Designing a nanobody against tRNA-specific adenosine deaminase

The target is a tRNA-specific adenosine deaminase, and the binder is a 114-residue nanobody.

Target sequence: MKEKKQLKYDIAYLRIASEWSKLSYCKRKQVGAIIVRDRMIISDGYNGTPTGFENCCEDEEGLTKWFVLHAEANAISKVARSTQTCENATLYITLSPCKECSKLIHQSGIKRVVFQYGYRDTTGLEFLEKAGVVVNQIEDLG

Starting nanobody: QVQLVESGGGLVQAEGSLRLSCLVSGDGSLNFSAGWYRQAPGKQREFVARIRFNGRTDYADSVRGRFTISKDNSKKTLYLQMGSLQPEDTAVYYCRLAFLEVYWGQGTQVTVSS

The predicted pose of the binder on its target:
Amino acid sequence: MKEKKQLKYDIAYLRIASEWSKLSYCKRKQVGAIIVRDRMIISDGYNGTPTGFENCCEDEEGLTKWFVLHAEANAISKVARSTQTCENATLYITLSPCKECSKLIHQSGIKRVVFQYGYRDTTGLEFLEKAGVVVNQIEDLG
Amino acid sequence: QVQLVESGGGLVQAEGSLRLSCLVSGDGSLNFSAGWYRQAPGKQREFVARIRFNGRTDYADSVRGRFTISKDNSKKTLYLQMGSLQPEDTAVYYCRLAFLEVYWGQGTQVTVSS
Repeated sequence: MKEKKQLKYDIAYLRIASEWSKLSYCKRKQVGAIIVRDRMIISDGYNGTPTGFENCCEDEEGLTKWFVLHAEANAISKVARSTQTCENATLYITLSPCKECSKLIHQSGIKRVVFQYGYRDTTGLEFLEKAGVVVNQIEDLG
Repeated sequence: QVQLVESGGGLVQAEGSLRLSCLVSGDGSLNFSAGWYRQAPGKQREFVARIRFNGRTDYADSVRGRFTISKDNSKKTLYLQMGSLQPEDTAVYYCRLAFLEVYWGQGTQVTVSS
């Protein structure tokens, strides 16, 4: 019963993350993230350049600039600048987190990650599971 | 680029067995959700089986106990071992990956005669 209700909410939040990914002006990958705590969306993010920089993620060679933020890092950073907290929150993200972002996800107090598609490798996900973060993949949003 | 090529379909007698293969080429990966779907004539495509990123498997109720999903990462190949086949298993079987985006193969026909 409650697993089916949680699945419906997880699908809805992933759909929101998917819509957020469409706002990314990055050409190589468009990723969206939503952070939810106590059934309330407390943050959002998409991959992009930091505040105050041009909305161009790629250099002249077509490579992603080093300071482009991942969607989850943006979402976590917004919480850090607010009165909210990621403690016991769920992160919804359209691509699986890399190992670098996985450290931030755990350290921020996020306890559950729901992702839609895999990316590169499972190193970040393995770290999160070992750290006690619940990780689920939902590829079909209906 | 990611390409999925199914093989191993064909005509088989009821109660027979068949093994489907799905070769993943290019930049694709079997380390995330990978699975099989099928579509019978006049019906919607339906879930059959998957392997999750953590190795756990899911099966549709209609195939549980008869079908087995597996993979070989060294060969980049996903398998579906189908046993105790019935006419209702007749369908086009599709390989699916949830890596970067959703990728589908072109399908392989399985026909089970009574």

The site centres on the target loop from Q116 to T122, flanked by strand residues F115, V135 and Q137, helix residues L125, E126 and E129, and the acidic pair E139 and D140. Numbering runs sequentially along each chain, not by an antibody scheme. All structures and binding outcomes here come from computation, not experiment. Each mutant is built on the best nanobody so far, the working design, and compared with it.

1. Q: What does F53->W do in CDR2? A: It ranks better and becomes the working design. The phenylalanine lay against target F115, L125, E129 and V135. Tryptophan keeps these and also reaches T122 and E126, so its larger ring probably covers this partly hydrophobic patch more fully.

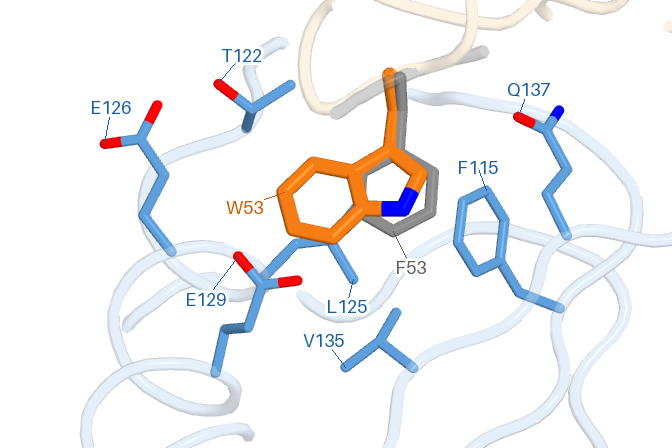
F53->W beside target F115, T122, L125 and E126, with the old side chain gray, the new one orange and target residues blue. Only one of the repeated predictions is pictured each time, with dashes for its possible hydrogen bonds; only those that persist from model to model count as bonds in the text.

2. Q: Does G28->A in CDR1 matter? A: The ranking is essentially unchanged, so the working design stays. Neither residue holds a steady target contact. Elsewhere, binder F32 trades target F115 for R120, binder L100 gains target L95, and backbone hydrogen bonds from binder S33 and A98 disappear, changes that may cancel out.

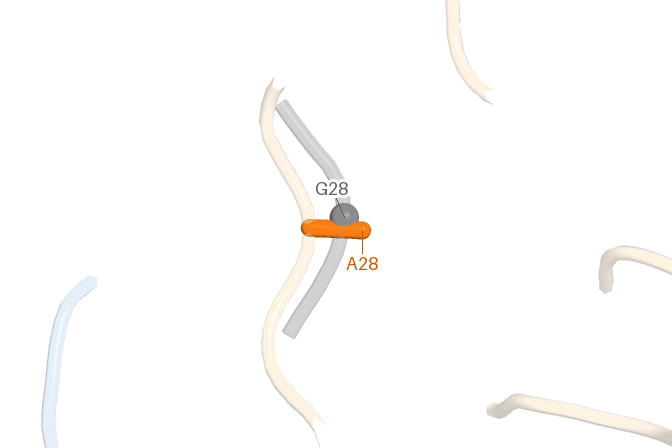
G28->A, with no target residue near enough to draw.

3. Q: How does E101->L in CDR3 fare? A: It ranks far worse, and no reliable complex is predicted. The glutamate only grazed target Y117, so contacts do not explain the drop. It may support the loop's shape or suit a solvent-exposed position.

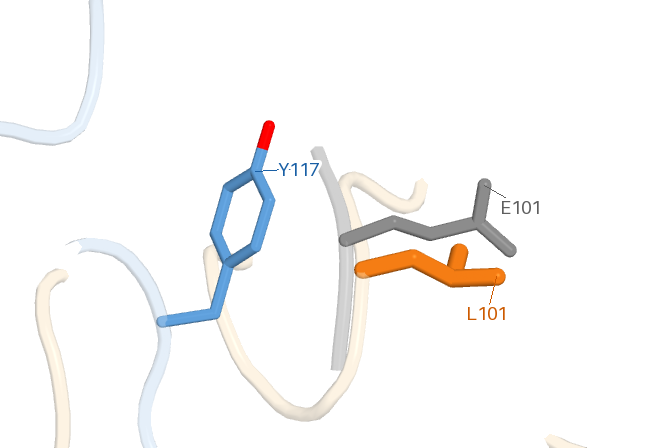
E101->L near target Y117.

4. Q: What about N31->Q + F99->M + L100->R, across CDR1 and CDR3? A: Binding is predicted to weaken. Binder Q31 meets target D121, and R100 reaches target K29 and the backbone of R28. However, M99 keeps only a backbone bond to target G118, and both CDR3 positions give up packing on Y119, which may outweigh the gains.

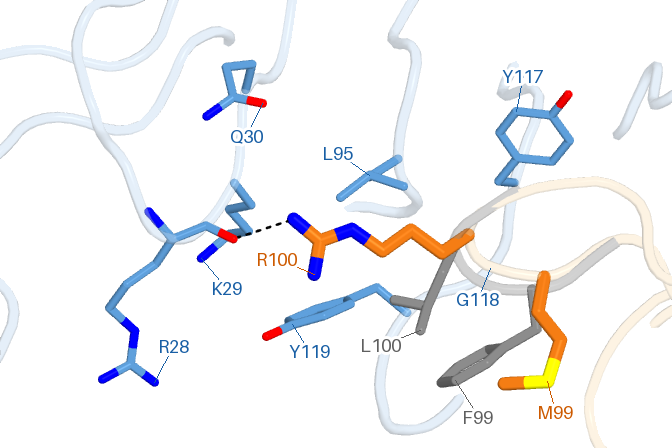
L100->R and F99->M with target R28, K29, G118 and Y119.

5. Q: How does W53->F + A98->N + E101->D, in CDR2 and CDR3, compare? A: This mutant ranks far worse. Binder N98 adds a hydrogen bond to the target E139 backbone but loses one to Q137, while D101 still just brushes Y117. Binder F53 no longer reaches target T122 and E126. Undoing the first mutation probably costs something, though the others may too.

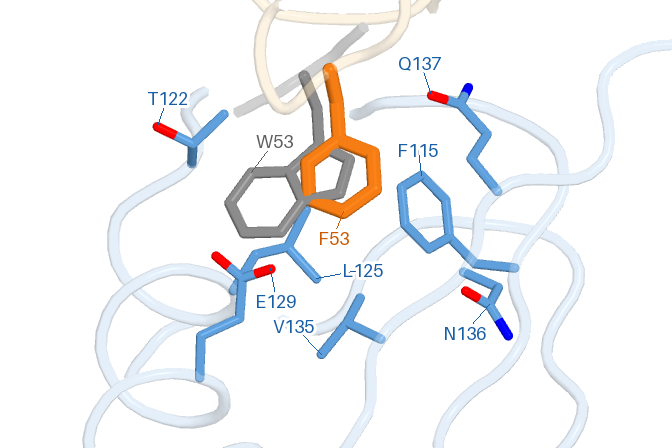
W53->F with target F115, T122, L125 and E129.

6. Q: What follows from S33->K + R50->N + W53->M in CDR1 and CDR2? A: Predicted binding weakens greatly, and the nanobody has no dependable placement. The mutations remove the serine hydroxyl and arginine charge that engaged target E139, along with the broad ring against the helix. Any of these losses could be responsible.

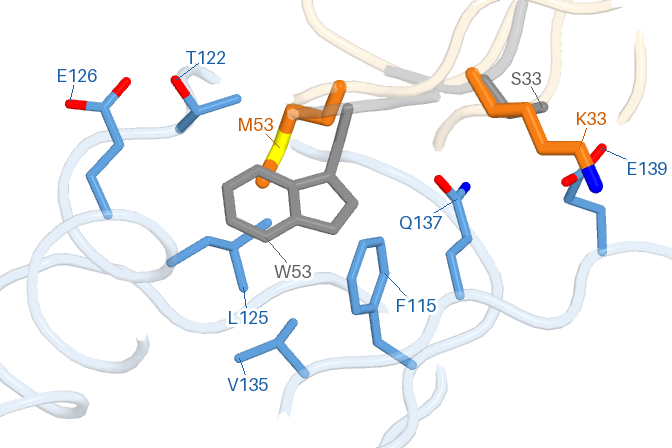
W53->M and S33->K overlaid on the earlier pose, near target F115, L125, Q137 and E139.

7. Q: What happens with F32->L + F99->L + L100->T in CDR1 and CDR3? A: It ranks about the same and is not adopted. Binder F32 spanned target S96, F115 and much of the stretch from G118 to L125, whereas L32 touches just F115 and G118. Binder L99 exchanges packing for a backbone bond to G118, T100 preserves the leucine's contacts, and N31 bonds to the target R120 backbone. These new bonds may offset the lost packing.

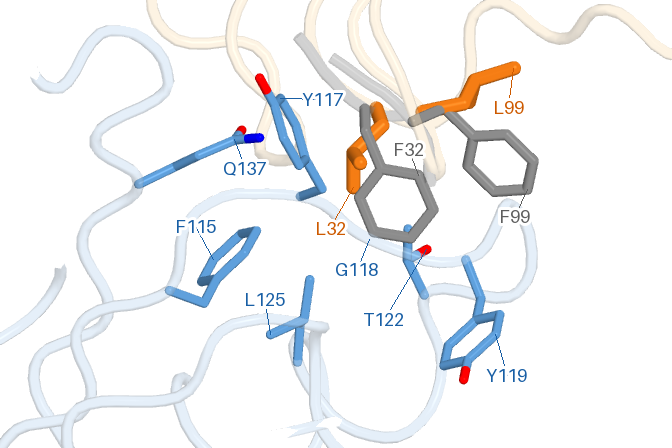
F32->L and F99->L with target F115, G118 and Y119.

8. Q: And F32->Q + R96->N + F99->H, in the same loops? A: The mutant ranks far worse, without a credible binding pose. More polar residues replace the rings that lay along the target's G118 loop, and binder position 96 loses the charge that paired with target E139 and D140. Their separate effects are unknown.

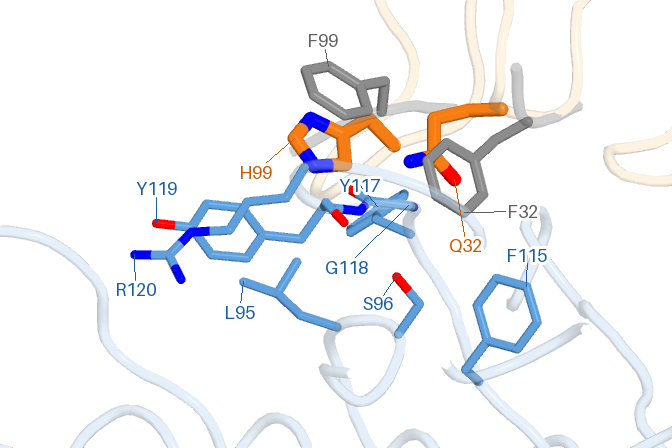
F32->Q and F99->H overlaid on the earlier pose, near target F115, G118, Y119 and R120.

9. Q: What does S33->M + A98->N + V102->L bring to CDR1 and CDR3? A: It is predicted to strengthen binding, and all three carry forward. Binder M33 gives up serine's hydrogen bond to target E139 but lies against both Q137 and E139. Binder N98 adds a bond to the E139 backbone, and L102 rests on target Y117 as valine did. Framework Y37 now bonds to E139, while binder R96 swaps its salt bridge there for a backbone bond. The gain belongs to the combination.

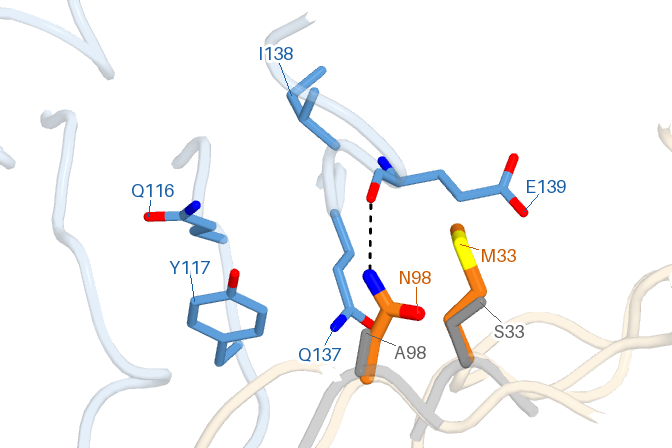
A98->N and S33->M with target Y117, Q137 and E139.

10. Q: How does CDR3 take N98->S + F99->L + L100->V? A: The result ranks far worse. Binder S98 bonds to target Q137 but loses the bonds to the G118 and E139 backbones. Binder L99 hardly reaches G118, and V100 loses target Y119. Shrinking these neighbours together probably loosens the hold on the target loop.

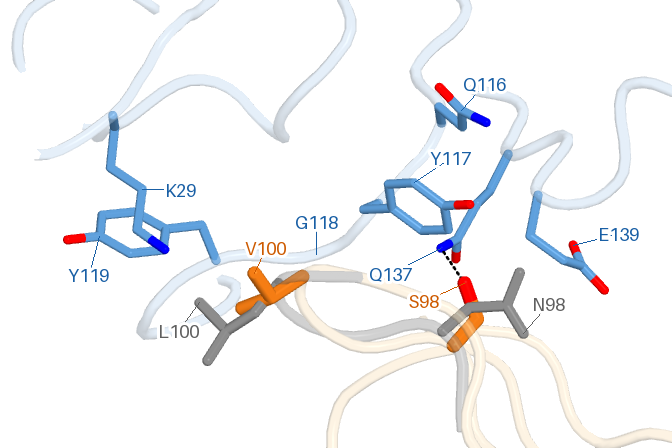
N98->S and L100->V with target G118, Y119, Q137 and E139.

11. Q: What comes of R52->K + N54->A + L102->F in CDR2 and CDR3? A: A large weakening of binding is predicted. The CDR2 positions lose only faint contacts with target N136 and E129, while binder F102 keeps Y117 and adds E139. Binder F32 loses target S96 and D121, and M33 its bond to Q137, but N98 gains contacts. No clear cause emerges.

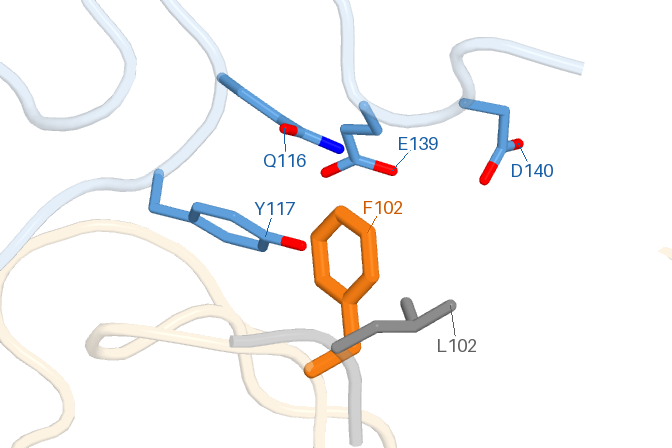
L102->F with target Y117, E139 and D140.

12. Q: Where does F32->D + R96->L + F99->I, in CDR1 and CDR3, rank? A: It ranks worse. Binder D32 hydrogen-bonds to target Q137 and the Y119 backbone but loses most of the ring's packing. Binder I99 retains target Y119 and R120, while uncharged L96 cannot keep the salt bridge to D140. New CDR1 contacts with target R120 apparently fail to compensate.

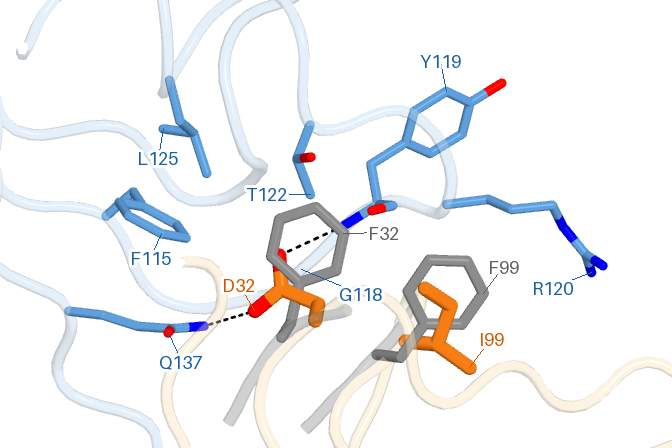
F32->D and F99->I with target G118, Y119, R120 and Q137.

13. Q: What is the effect of M33->I + F99->H + L102->Y in CDR1 and CDR3? A: This one ranks far worse. Binder I33 and Y102 keep their predecessors' partners, but H99 only skims target G118, Y119 and R120, where phenylalanine packed. The smaller, more polar ring is a plausible cause, though it is not tested alone.

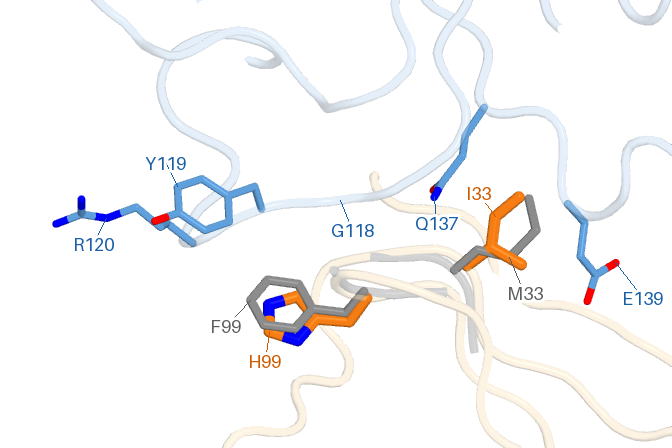
M33->I and F99->H with target Y119, R120, Q137 and E139.

14. Q: What if all three CDRs change, with F32->P + N54->L + N98->G? A: Binding is predicted to weaken sharply, and no trustworthy pose emerges. Binder N54 scarcely met target E129, but F32 and N98 both engaged the G118 loop. Proline restricts the backbone and glycine frees it, so loop shape may suffer as well.

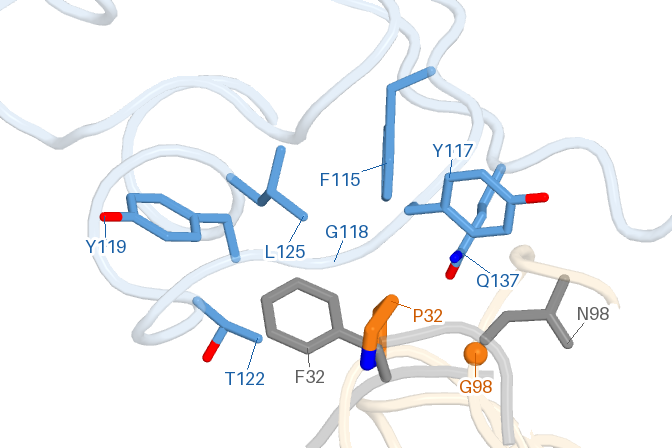
F32->P and N98->G overlaid on the earlier pose, near target F115, G118, Y119 and Q137.

15. Q: How about F32->T + E101->Y + L102->R in CDR1 and CDR3? A: It ranks far worse, with the docking left uncertain. Threonine is too small to cover what binder F32 did, and arginine puts a charge where leucine lay against target Y117. The loss of binder E101, which only brushed Y117, could also contribute.

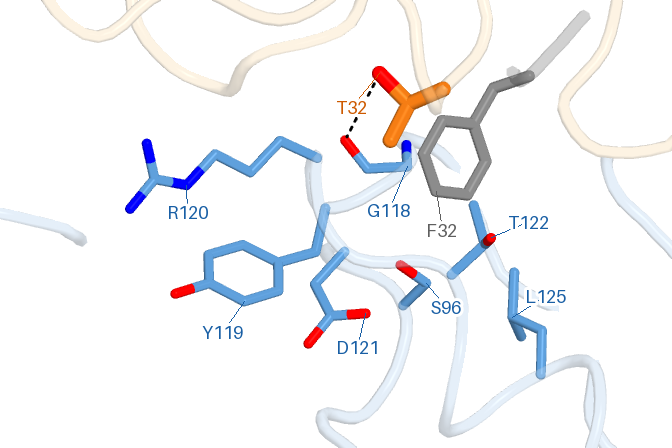
F32->T with target G118, Y119, T122 and L125.

16. Q: Does A34->M in CDR1 shift the ranking? A: It makes no real difference, and the working design stands. Neither alanine nor methionine steadily touches the target, which fits a position facing away from the interface.

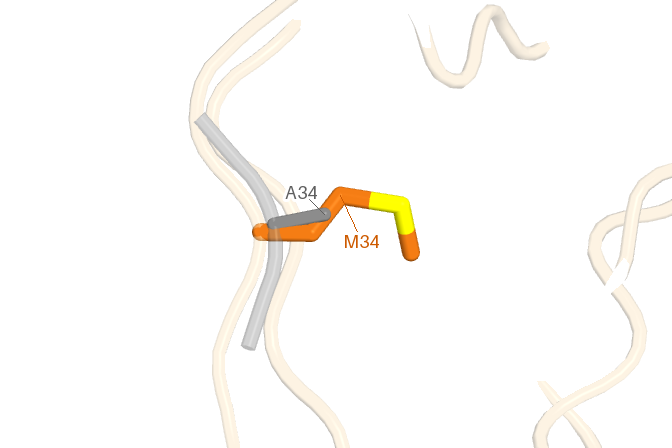
A34->M, with no target residue within drawing range.

17. Q: What does E101->Y do by itself in CDR3? A: It ranks worse. Tyrosine touches target Y117 as lightly as glutamate did, so the contacts offer no explanation. As with leucine, the effect may be indirect, through the nanobody's own loop.

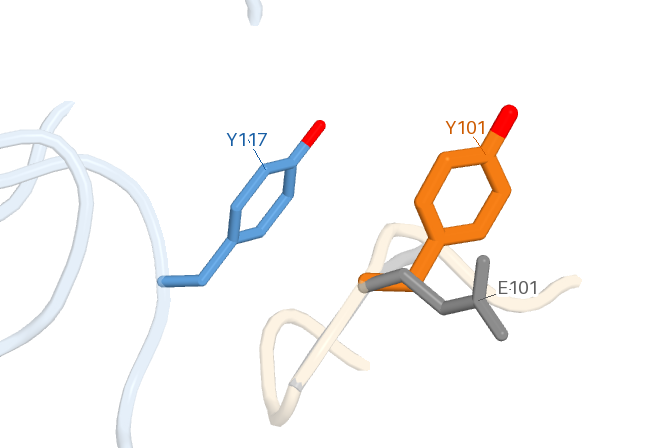
E101->Y near target Y117.

18. Q: How does G28->A + M33->S + A34->M in CDR1 turn out? A: The mutant ranks better and becomes the working design. Binder A28 and M34 make no steady target contact, while S33 gives up target Q137 and regains its hydrogen bond to E139. Binder R96 recovers its salt bridge to E139, N98 bonds to the target Q116 backbone, and F32 gains R120 but loses S96 and F115. G28->A and A34->M were each neutral alone, so the gain may come from the serine or from the mutations acting together.

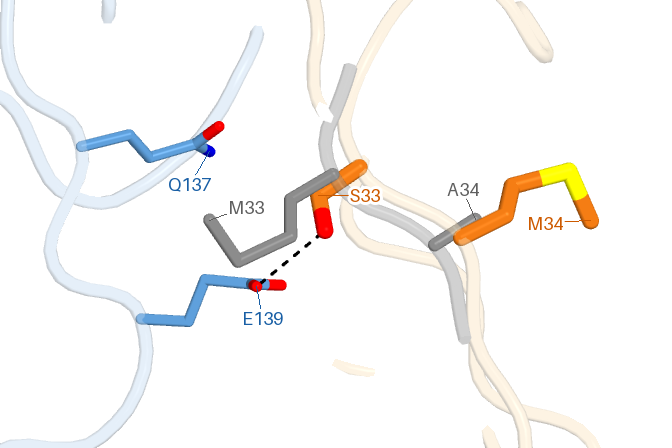
M33->S and A34->M with target Q137 and E139.

That last mutant is the best overall. It differs from the start by G28->A + A34->M + F53->W + A98->N + V102->L, ranks far better, and has a confidently predicted interface.

Final nanobody: QVQLVESGGGLVQAEGSLRLSCLVSGDASLNFSMGWYRQAPGKQREFVARIRWNGRTDYADSVRGRFTISKDNSKKTLYLQMGSLQPEDTAVYYCRLNFLELYWGQGTQVTVSS

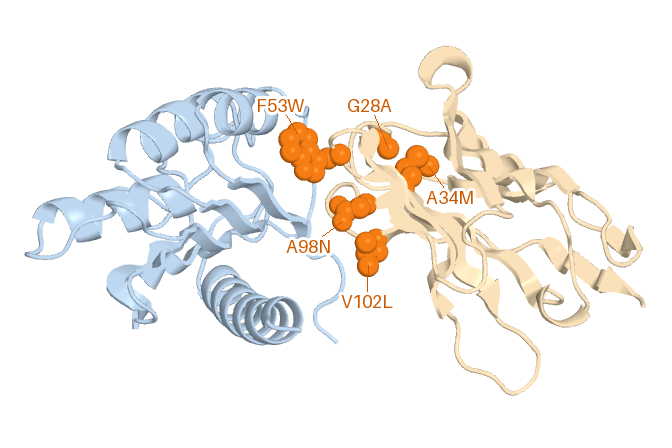
The final complex, with the target pale blue, the binder pale orange and side chains that differ from the start as orange spheres.

So what does this target want? The predictions favor a large aromatic at binder position 53, covering target F115, L125, V135 and the neighbouring helix surface. Tryptophan there is the only gain traced to a single mutation. Along the target's G118 loop, they favor hydrophobic side chains at binder 32, 99 and 100, with the backbone at 100 bonding to G118. Phenylalanine, phenylalanine and leucine serve best or equally well, as one smaller set is tolerated.

Near target E139 and D140, the predictions favor positive charges and hydrogen-bond donors: binder R50, R96, S33 and N98. Binder L102 supplies a modest hydrophobic side chain against target Y117, although it and N98 are supported only in combination.

The predictions argue against replacing binder E101, despite its slight contact. They also disfavor combinations that put polar residues or proline at 32, place histidine at 99, shrink N98, or strip the charge from R50 or R96.